# Reshaping an antibody interface against a putative thioredoxin

The starting design was an antibody Fv modeled against a putative thioredoxin from Burkholderiales. All structures and binding effects here were computed, and none was tested experimentally.

Target: MPAALPRPPSIELIDGRTLSAHDLKGKVVVLEYWATWCPFCARQMPHMQKLYAQHHKQGLVVLGLSIDKKAADVLPYVKQRGTTFPVAWLSPELAKTLPKPPGLPVTIVIGRDGRVKMAESGEIFPEDIAGIAKHL

Starting design: VH: QVQLQQPGAELVKPGASVKVSCKASGYTSTSYFLYWVKQRPGQGLEWIGRIWTALDIINYNQKFKGKATLTVDKSSSTAYMQLSSLTSEDSAVYYCAIQTLEGQWLLSYWGQGTSVTVSS VL: DIVMTQSQKFMSTSVGDRVSVTCKASQNLYQYLAWYQQKPGQSPKALIYSGSNRYSGVPDRFTGSGSGTDFTLTISNVQSEDLAEYFCQQGVSSRLTFGAGTKLELK

Structure prediction before any mutation:
């Protein structure tokens, strides 16, 4: 029974920017739980990057939530891969609101109305990732 | 350490419904998938549905949409699966199982199973 | 869905033998395959995860190997308590799929 997910008041990104709840209001938000050591995540992230690049100006946001043990490992990895969507390290504090999943990757799509439209666990097909844009 | 208690057996009539419980104990608590799995004699294992307990997100195997309804009572740490419109094809052993972070989609803890028998 | 195939339904063995149970996947799993043991009248128990990692309490005579689409569970020095059914499961998708099982029997 999907409902609105809990919303932290702000989310600190690995590049030092902050996303507020206001920044996400009215957007289609794709939460992507991942880690630098996850091969399925590595296969899936380029498709998330493409989705974001194609649609962010129409109100689609991809938020990568890294479950890596060390935040310091995340930024170099993201830079090396050319990822431009927002990425946050899933700190213990942030995990109180956006809980760590029991496996990776996990993709949650939140519609403009704040309701969960899709929640998939494990690797999903690139065409299903591209199809997330239907919620715009 | 998580333990999952299920009733041993349920005898039910065709067309009725049954609600199978799965009580979790042990305080590993924060974020796991609780799965329900069906096993018929001489057949393999088939997932029915799962709940991500941290967020109350429920996913069903398409084959069981309309047949199974999953719920959780968090105050008693008890998950339930209701099976509706029972037929002889629903006669099976039903397990609850917990997937934790230790293995990628590994069912780490299993209940003892509930044998559901649909008999006129 | 990812199809898991265990081509042998039954395998005959003797105590002390070495046996191998095979599992094939319809797509690349990398190393992410799990094995379960189910003794008669009992629930499944985790044996192997991520292809080759033994779950807690599993004797080292159980060895998982393989990657990609072809995986093997090997039991060296088979004991009478190892007479059970063995299932593989893909560890890629949370839409879980299992092999049909391989039952290990005494000759």
């Amino acid at each position: 029974m999907p409902a609105a997910l809990p919303r932290p008041p702000s989310i600190e990104l690995i590049d030092g920017r902050t996303l507020s709840a206001h920044d996400l209001k009215g957007k289609v938000v794709v939460l992507e739980y991942w880690a630098t050591w996850c091969p399925f995540c590595a296969r899936q992230m380029p498709h998330m990057q493409k989705l974001y690049a194609q649609h962010h100006k129409q109100g689609l946001v991809v938020l990568g939530l890294s479950i890596d043990k060390k935040a310091a490992d995340v930024l170099p990895y993201v830079k090396q891969r050319g990822t431009t969507f927002p990425v946050a390290w899933l700190s213990p504090e942030l995990a109180k609101t956006l809980p760590k999943p029991p496996g990776l990757p996990v993709t949650i799509v939140i519609g403009r109305d704040g309701r969960v439209k899709m929640a998939e666990s494990g690797e999903i097909f690139p065409e299903d990732i591209a199809g997330i844009a239907k919620h715009l | 350490q998580v333990q999952l208690q299920q009733p041993g057996a349920e005898l039910v009539k065709p067309g009725a419904s049954v609600k199978v419980s799965c009580k979790a104990s042990g305080y590993t608590s924060t974020s796991y998938f609780l799965y329900w799995v069906k096993q018929r004699p001489g057949q393999g294992l088939e997932w029915i549905g799962r709940i991500w307990t941290a967020l109350d997100i429920i996913n069903y195997n398409q084959k069981f949409k309309g047949k199974a309804t999953l719920t959780v009572d968090k105050s008693s740490s008890t998950a339930y699966m209701q099976l509706s419109s029972l037929t002889s094809e629903d006669s099976a052993v039903y397990y609850c199982a917990i997937q934790t972070l230790e293995g990628q989609w590994l069912l780490s803890y299993w209940g003892q199973g509930t044998s559901v028998t649909v008999s006129s | 869905d990812i199809v898991m195939t265990q081509s042998q339904k039954f395998m005959s063995t003797s105590v002390g033998d070495r046996v191998s149970v095979t599992c094939k996947a319809s797509q690349n799993l990398y190393q992410y395959l799990a094995w379960y043991q189910q003794k008669p009248g009992q629930s499944p128990k985790a044996l192997i995860y991520s292809g080759s990692n033994r779950y807690s309490g599993v004797p080292d005579r159980f060895t998982g190997s393989g990657s990609g689409t072809d995986f093997t569970l090997t039991i060296s020095n088979v004991q009478s308590e190892d007479l059970a059914e063995y299932f593989c499961q893909q560890g890629v998708s949370s839409r879980l799929t299992f092999g049909a099982g391989t039952k290990l029997e005494l000759k």

HC and LC mark the antibody's heavy and light chains, each numbered sequentially. In CDR-H2, HC W52, L55 and I57 covered a largely hydrophobic target patch including L5, Y33, V106 and I108. CDR-H3 lay along the target loop P102–L104, while the LC reached helical F40 and strand residue S121 of the target.

## 1. HC F33→L / LC S93→A

HC F33 rested against target P102 and S121, while LC S93 only grazed target S121 and G122. In the predictions, this design seemed to bind less strongly than the running best, the starting design.

Leucine reached only target P102, and HC W52 lost target Y33 and I108. The phenyl ring may have supported neighboring packing, although neither substitution was tested alone.

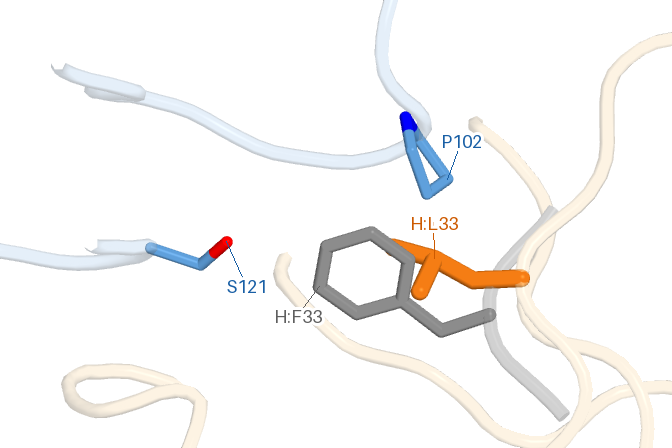
HC F33→L, with the old side chain gray, the new one orange, and target P102 and S121 blue. Dashes in these pictures mark polar contacts in a single prediction; only those that persist from model to model count as bonds in the text.

## 2. HC L55→Q / LC L29→I

HC L55 packed against target L5 and P99, and LC L29 brushed target F40. The predicted binding outlook was strongly negative.

No reliable pose emerged. A polar amide may suit this hydrophobic patch poorly, but the LC substitution could also have contributed.

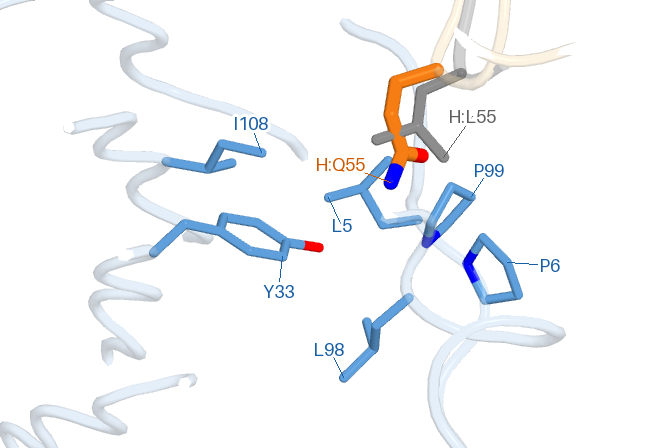
HC L55→Q near target L5, P99 and I108.

## 3. HC L55→F / HC Q104→P

HC L55, beside target L5 and P99, was replaced along with HC Q104, which touched target L104 and hydrogen-bonded to its backbone. Predicted target engagement fell far below the running best.

The complex could not be modeled with confidence. Phenylalanine might crowd the patch, while proline removes hydrogen-bond donors and restricts the loop; either could have been responsible.

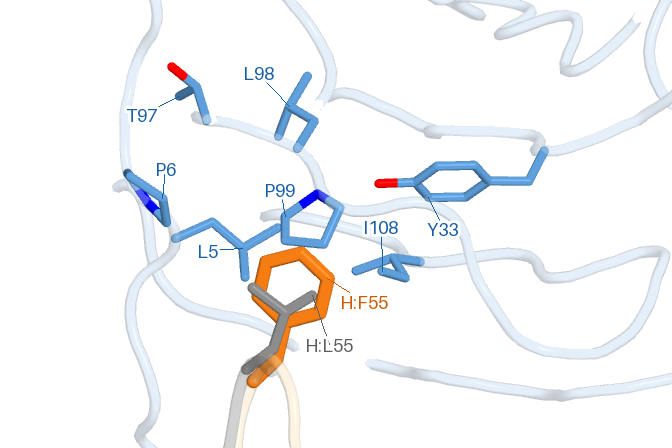
HC L55→F near target L5, Y33 and P99.

## 4. LC S94→T

LC S94 lay against target S121 and hydrogen-bonded to its backbone. The variant was predicted to bind about as strongly as the running best and was not kept.

Threonine preserved packing and hydrogen bonding there, although the bond between backbones disappeared. HC W105 gained contact with target P102, while HC Q99 lost its hydrogen bond to that residue. These changes may have offset one another.

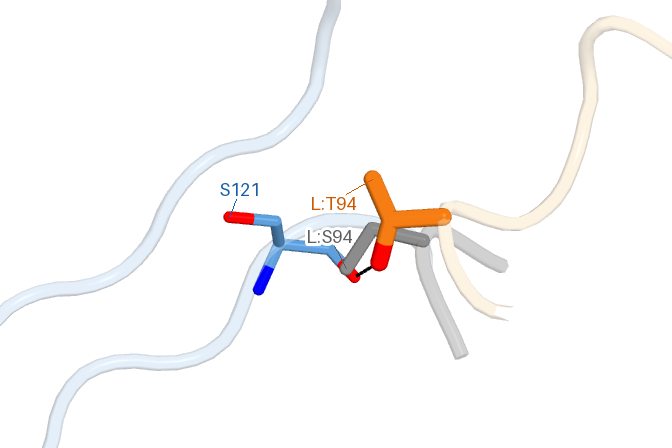
LC S94→T beside target S121.

## 5. HC W52→V

HC W52 spanned target Y33, P101, V106 and I108. The computed outlook for binding was sharply negative.

The antibody had no dependable placement. Valine is hydrophobic, but was probably too small to cover the surface that the indole ring had buried.

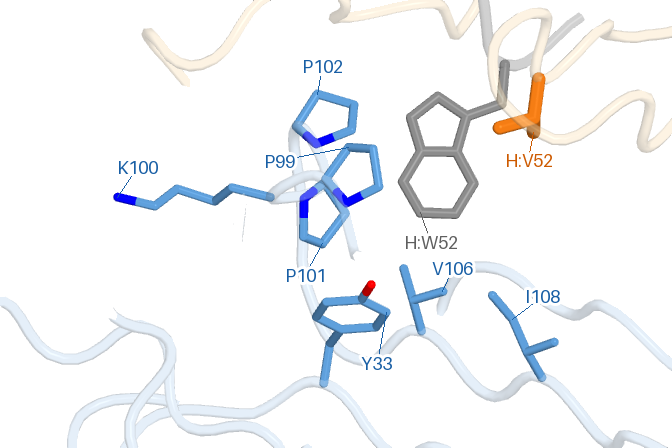
HC W52→V among target Y33, P101, V106 and I108.

## 6. HC F33→W

This substitution enlarged the ring touching target P102 and S121. Modeled engagement was greatly reduced relative to the running best.

Tryptophan retained only target P102, and HC W52 lost target V106. Designs with leucine and tryptophan here both disturbed HC W52, suggesting that the position needed phenylalanine's particular shape.

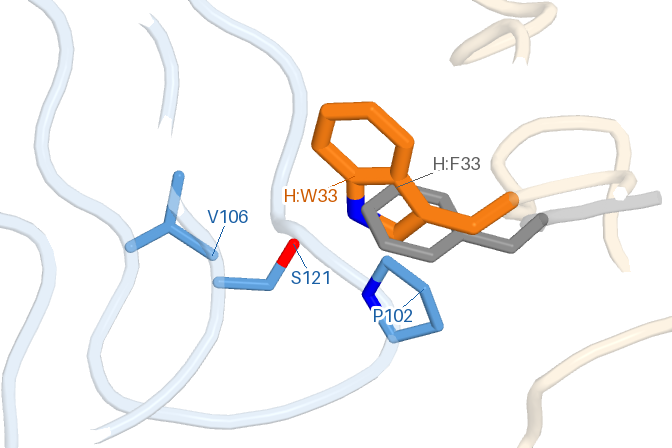
HC F33→W with target P102, V106 and S121.

## 7. HC Q104→S / HC W105→F

HC Q104 held target L104, while HC W105 covered target G103, L104, S121 and G122. This design was expected to bind less strongly than the running best.

Serine made no lasting contact, phenylalanine kept only target S121 and G122, and HC Q99 and L101 lost target P102. Serine's shorter reach may have loosened the hold on this loop, though the pair's effects could not be separated.

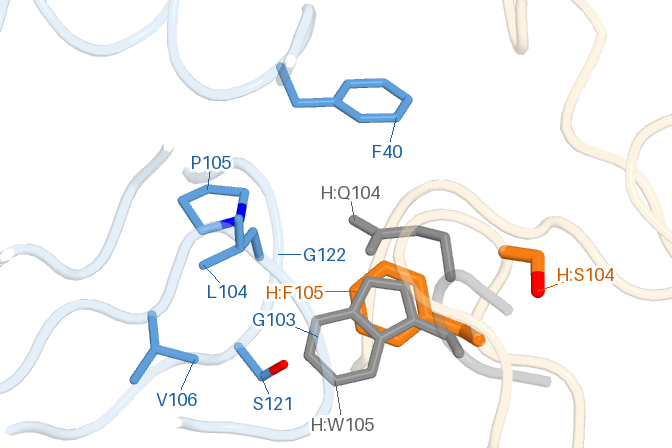
HC Q104→S / HC W105→F near target G103, L104, S121 and G122.

## 8. HC I57→T / LC G91→R

HC I57 sat against target I108 and A119; LC G91 had no persistent target contact. The predicted outlook was very unfavorable.

Threonine lost target I108, arginine only skimmed target F40, and LC Y30 lost its packing there. Reduced hydrophobic coverage, crowding by arginine, or both could explain the drop.

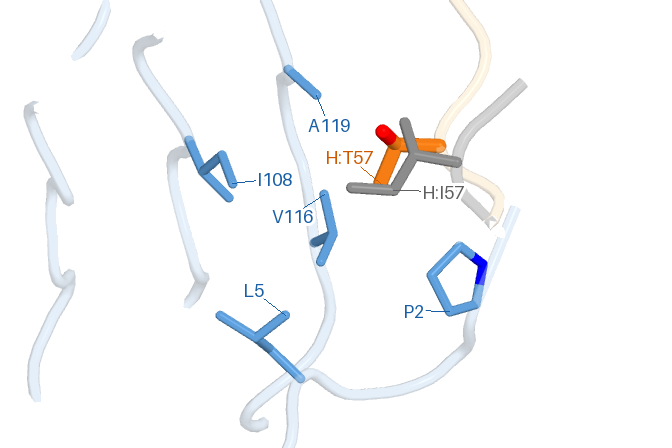
HC I57→T near target L5, I108 and A119.

## 9. HC Y32→S / HC D56→W

HC Y32 scarcely reached target P102, and HC D56 grazed target M1. Computed engagement was comparable to the running best, which remained the starting design.

Serine stayed marginal and tryptophan found no stable partner. Both positions probably lay too far toward the edge for these large changes to matter.

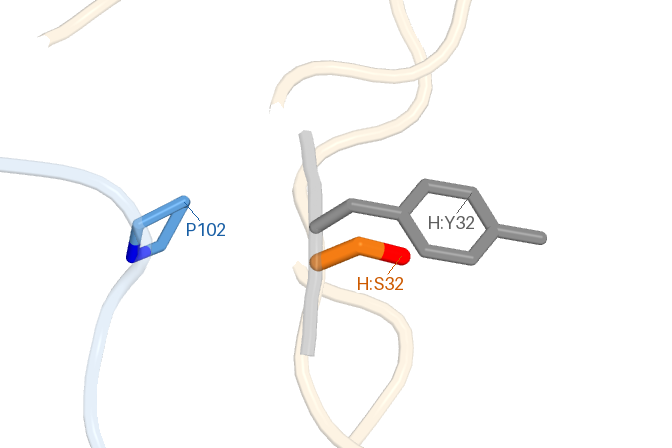
HC Y32→S near target P102.

## 10. HC Q99→N / HC T100→I

HC Q99 packed against target P102 and hydrogen-bonded to its backbone, while HC T100 only brushed it. The modeled variant appeared to bind less strongly than the running best.

Asparagine hardly reached target P102, and isoleucine made no regular contact. HC E102 gained a salt bridge to target K100, and HC W105 replaced HC Q104 in bonding to the target L104 backbone. However, HC W52 lost target I108 and HC L101 lost target P102, so lost packing may have outweighed the polar gains.

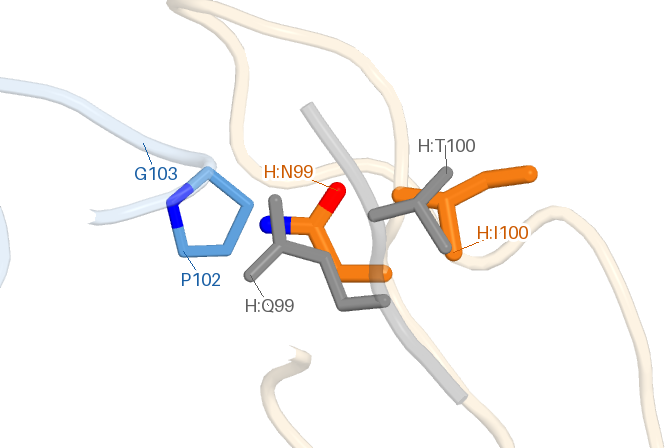
HC Q99→N / HC T100→I near target P102 and G103.

## 11. HC Q99→N / HC L106→Y

HC Q99, the partner of target P102, was now changed alongside HC L106, which lacked consistent target contact. The predicted binding outlook was positive, and this design became the running best.

Asparagine packed against target P102 without the hydrogen bond, and tyrosine remained unengaged. HC W105 gained target V106, while HC L101 lost target P102. The contrast with design 10 suggests that the accompanying substitution mattered, perhaps through loop shape.

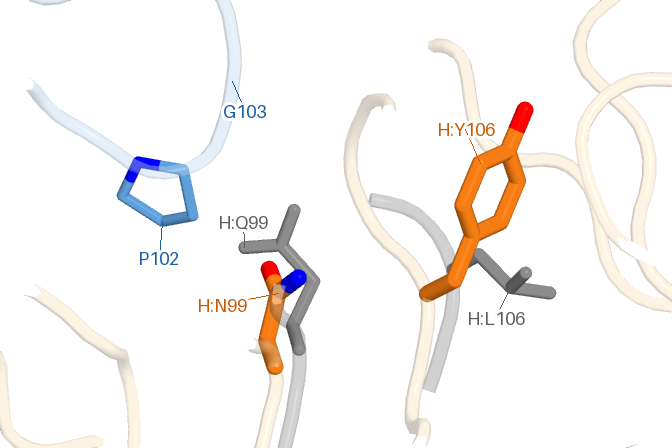
HC Q99→N / HC L106→Y near target P102 and G103.

## 12. HC S31→N / HC W105→F

HC S31 hydrogen-bonded to the target K100 backbone, and HC W105 covered target G103, L104, V106, S121 and G122. Predicted engagement improved on the running best, so both substitutions were carried forward.

Asparagine kept the bond, phenylalanine gave up only target V106, and HC W52 gained target P99. Unlike in design 7, phenylalanine held target G103 and L104, possibly because its loop differed and retained HC Q104. Neither substitution could be credited alone.

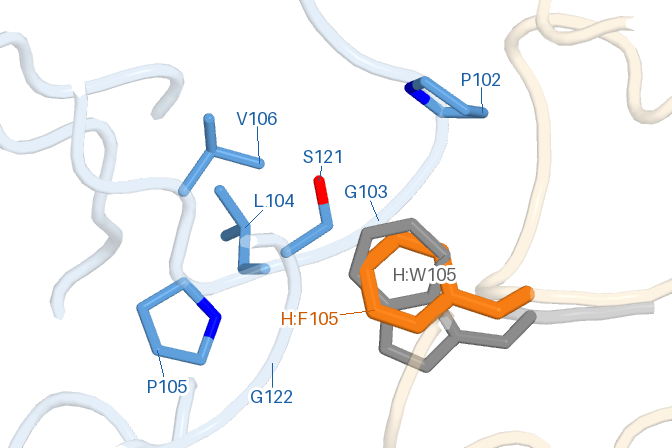
HC W105→F among target G103, L104, V106, S121 and G122.

## 13. HC L107→A

HC L107 made no sustained contact with the target. The variant was predicted to bind more strongly than the running best and replaced it.

Alanine made none either, but HC Q104 gained packing against target L104 and HC F105 against target P102, while LC S94 lost packing against target S121. The benefit was probably indirect, with the smaller side chain letting CDR-H3 settle onto the target loop.

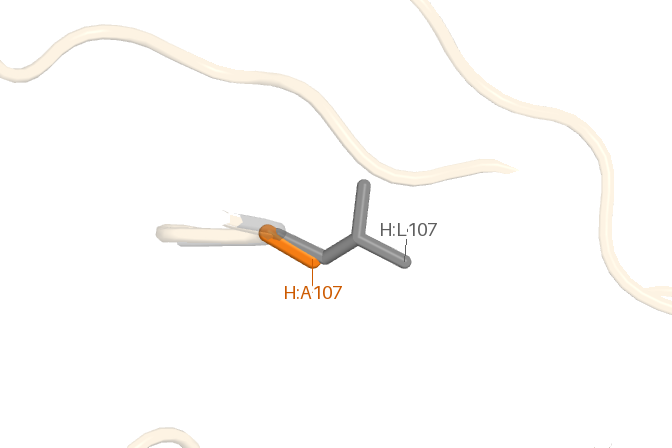
HC L107→A, with no target residue close enough to draw.

## 14. LC N28→D

LC N28 only skimmed target F40. The computed binding outlook was neutral, and the running best stood.

Aspartate stayed equally peripheral, and HC Q104 lost packing against target L104. The added charge apparently found no partner.

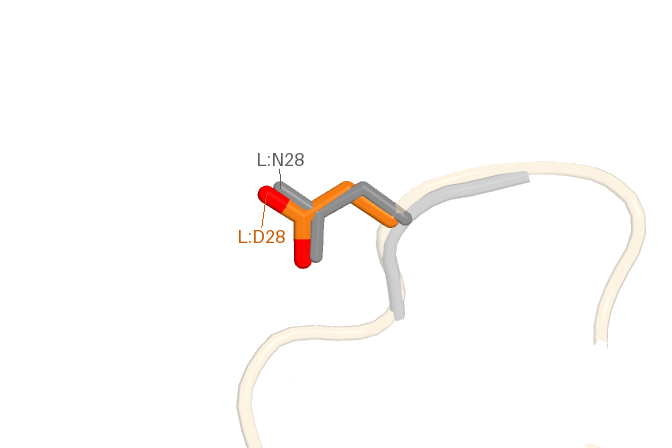
LC N28→D, with no target residue close enough to draw.

## 15. HC G103→A / LC Y30→Q

HC G103 grazed target P102, while LC Y30 lay on target P39 and F40 and hydrogen-bonded to target R43. Predicted engagement was comparable to the running best, and neither substitution was kept.

Alanine formed a backbone-to-backbone hydrogen bond with target P102. Glutamine kept the helix packing but lost target R43, and HC Q104 lost packing against target L104. Gains and losses may have balanced.

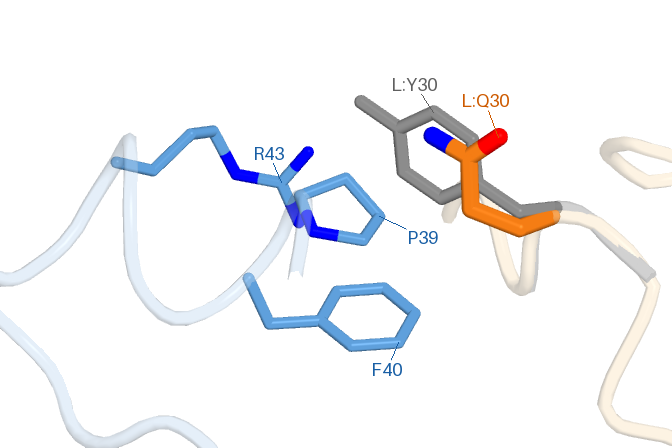
LC Y30→Q beside target P39, F40 and R43.

## What the target wants from a binder

The overall best was design 13, carrying HC S31→N / Q99→N / W105→F / L106→Y / L107→A. It was predicted to bind far better than the starting design. Its confidently modeled interface also included a hydrogen bond from HC R50 to target S121 and a salt bridge from LC R95 to target E120.

Final design: VH: QVQLQQPGAELVKPGASVKVSCKASGYTSTNYFLYWVKQRPGQGLEWIGRIWTALDIINYNQKFKGKATLTVDKSSSTAYMQLSSLTSEDSAVYYCAINTLEGQFYASYWGQGTSVTVSS VL: DIVMTQSQKFMSTSVGDRVSVTCKASQNLYQYLAWYQQKPGQSPKALIYSGSNRYSGVPDRFTGSGSGTDFTLTISNVQSEDLAEYFCQQGVSSRLTFGAGTKLELK

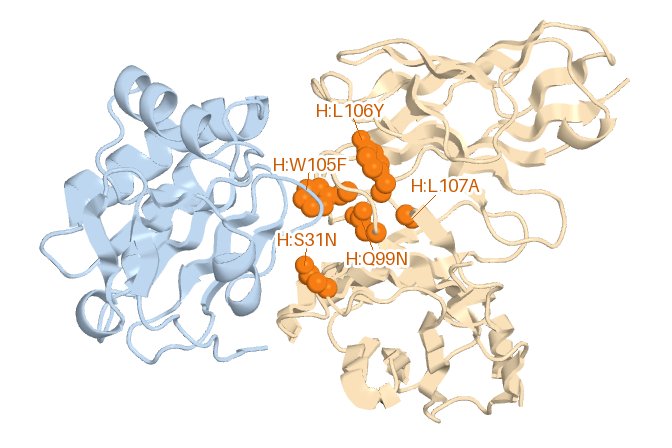
The final complex, with the target pale blue, the antibody pale orange and the substituted side chains as orange spheres.

The predictions favored well-fitted hydrophobic coverage: tryptophan at HC 52 over target Y33, V106 and I108, and phenylalanine at HC 33 against target P102 and S121. Paired substitutions also suggested keeping aliphatic side chains at HC 55 and 57.

Along target P102–L104, they favored a hydrogen-bonding glutamine at HC 104 and an aromatic ring at HC 105, supported by a small residue at HC 107. Polar residues at HC 31 and 59 met the target backbone, while LC Y30, Y32 and V92 covered target F40. Serine and threonine both suited LC 94.

The predictions argued against shrinking HC W52 or resizing HC F33 and, less certainly, against serine or proline at HC 104 and arginine at LC 91. They favored preserving the hydrophobic center while adjusting CDR-H3, including residues that do not themselves touch the target.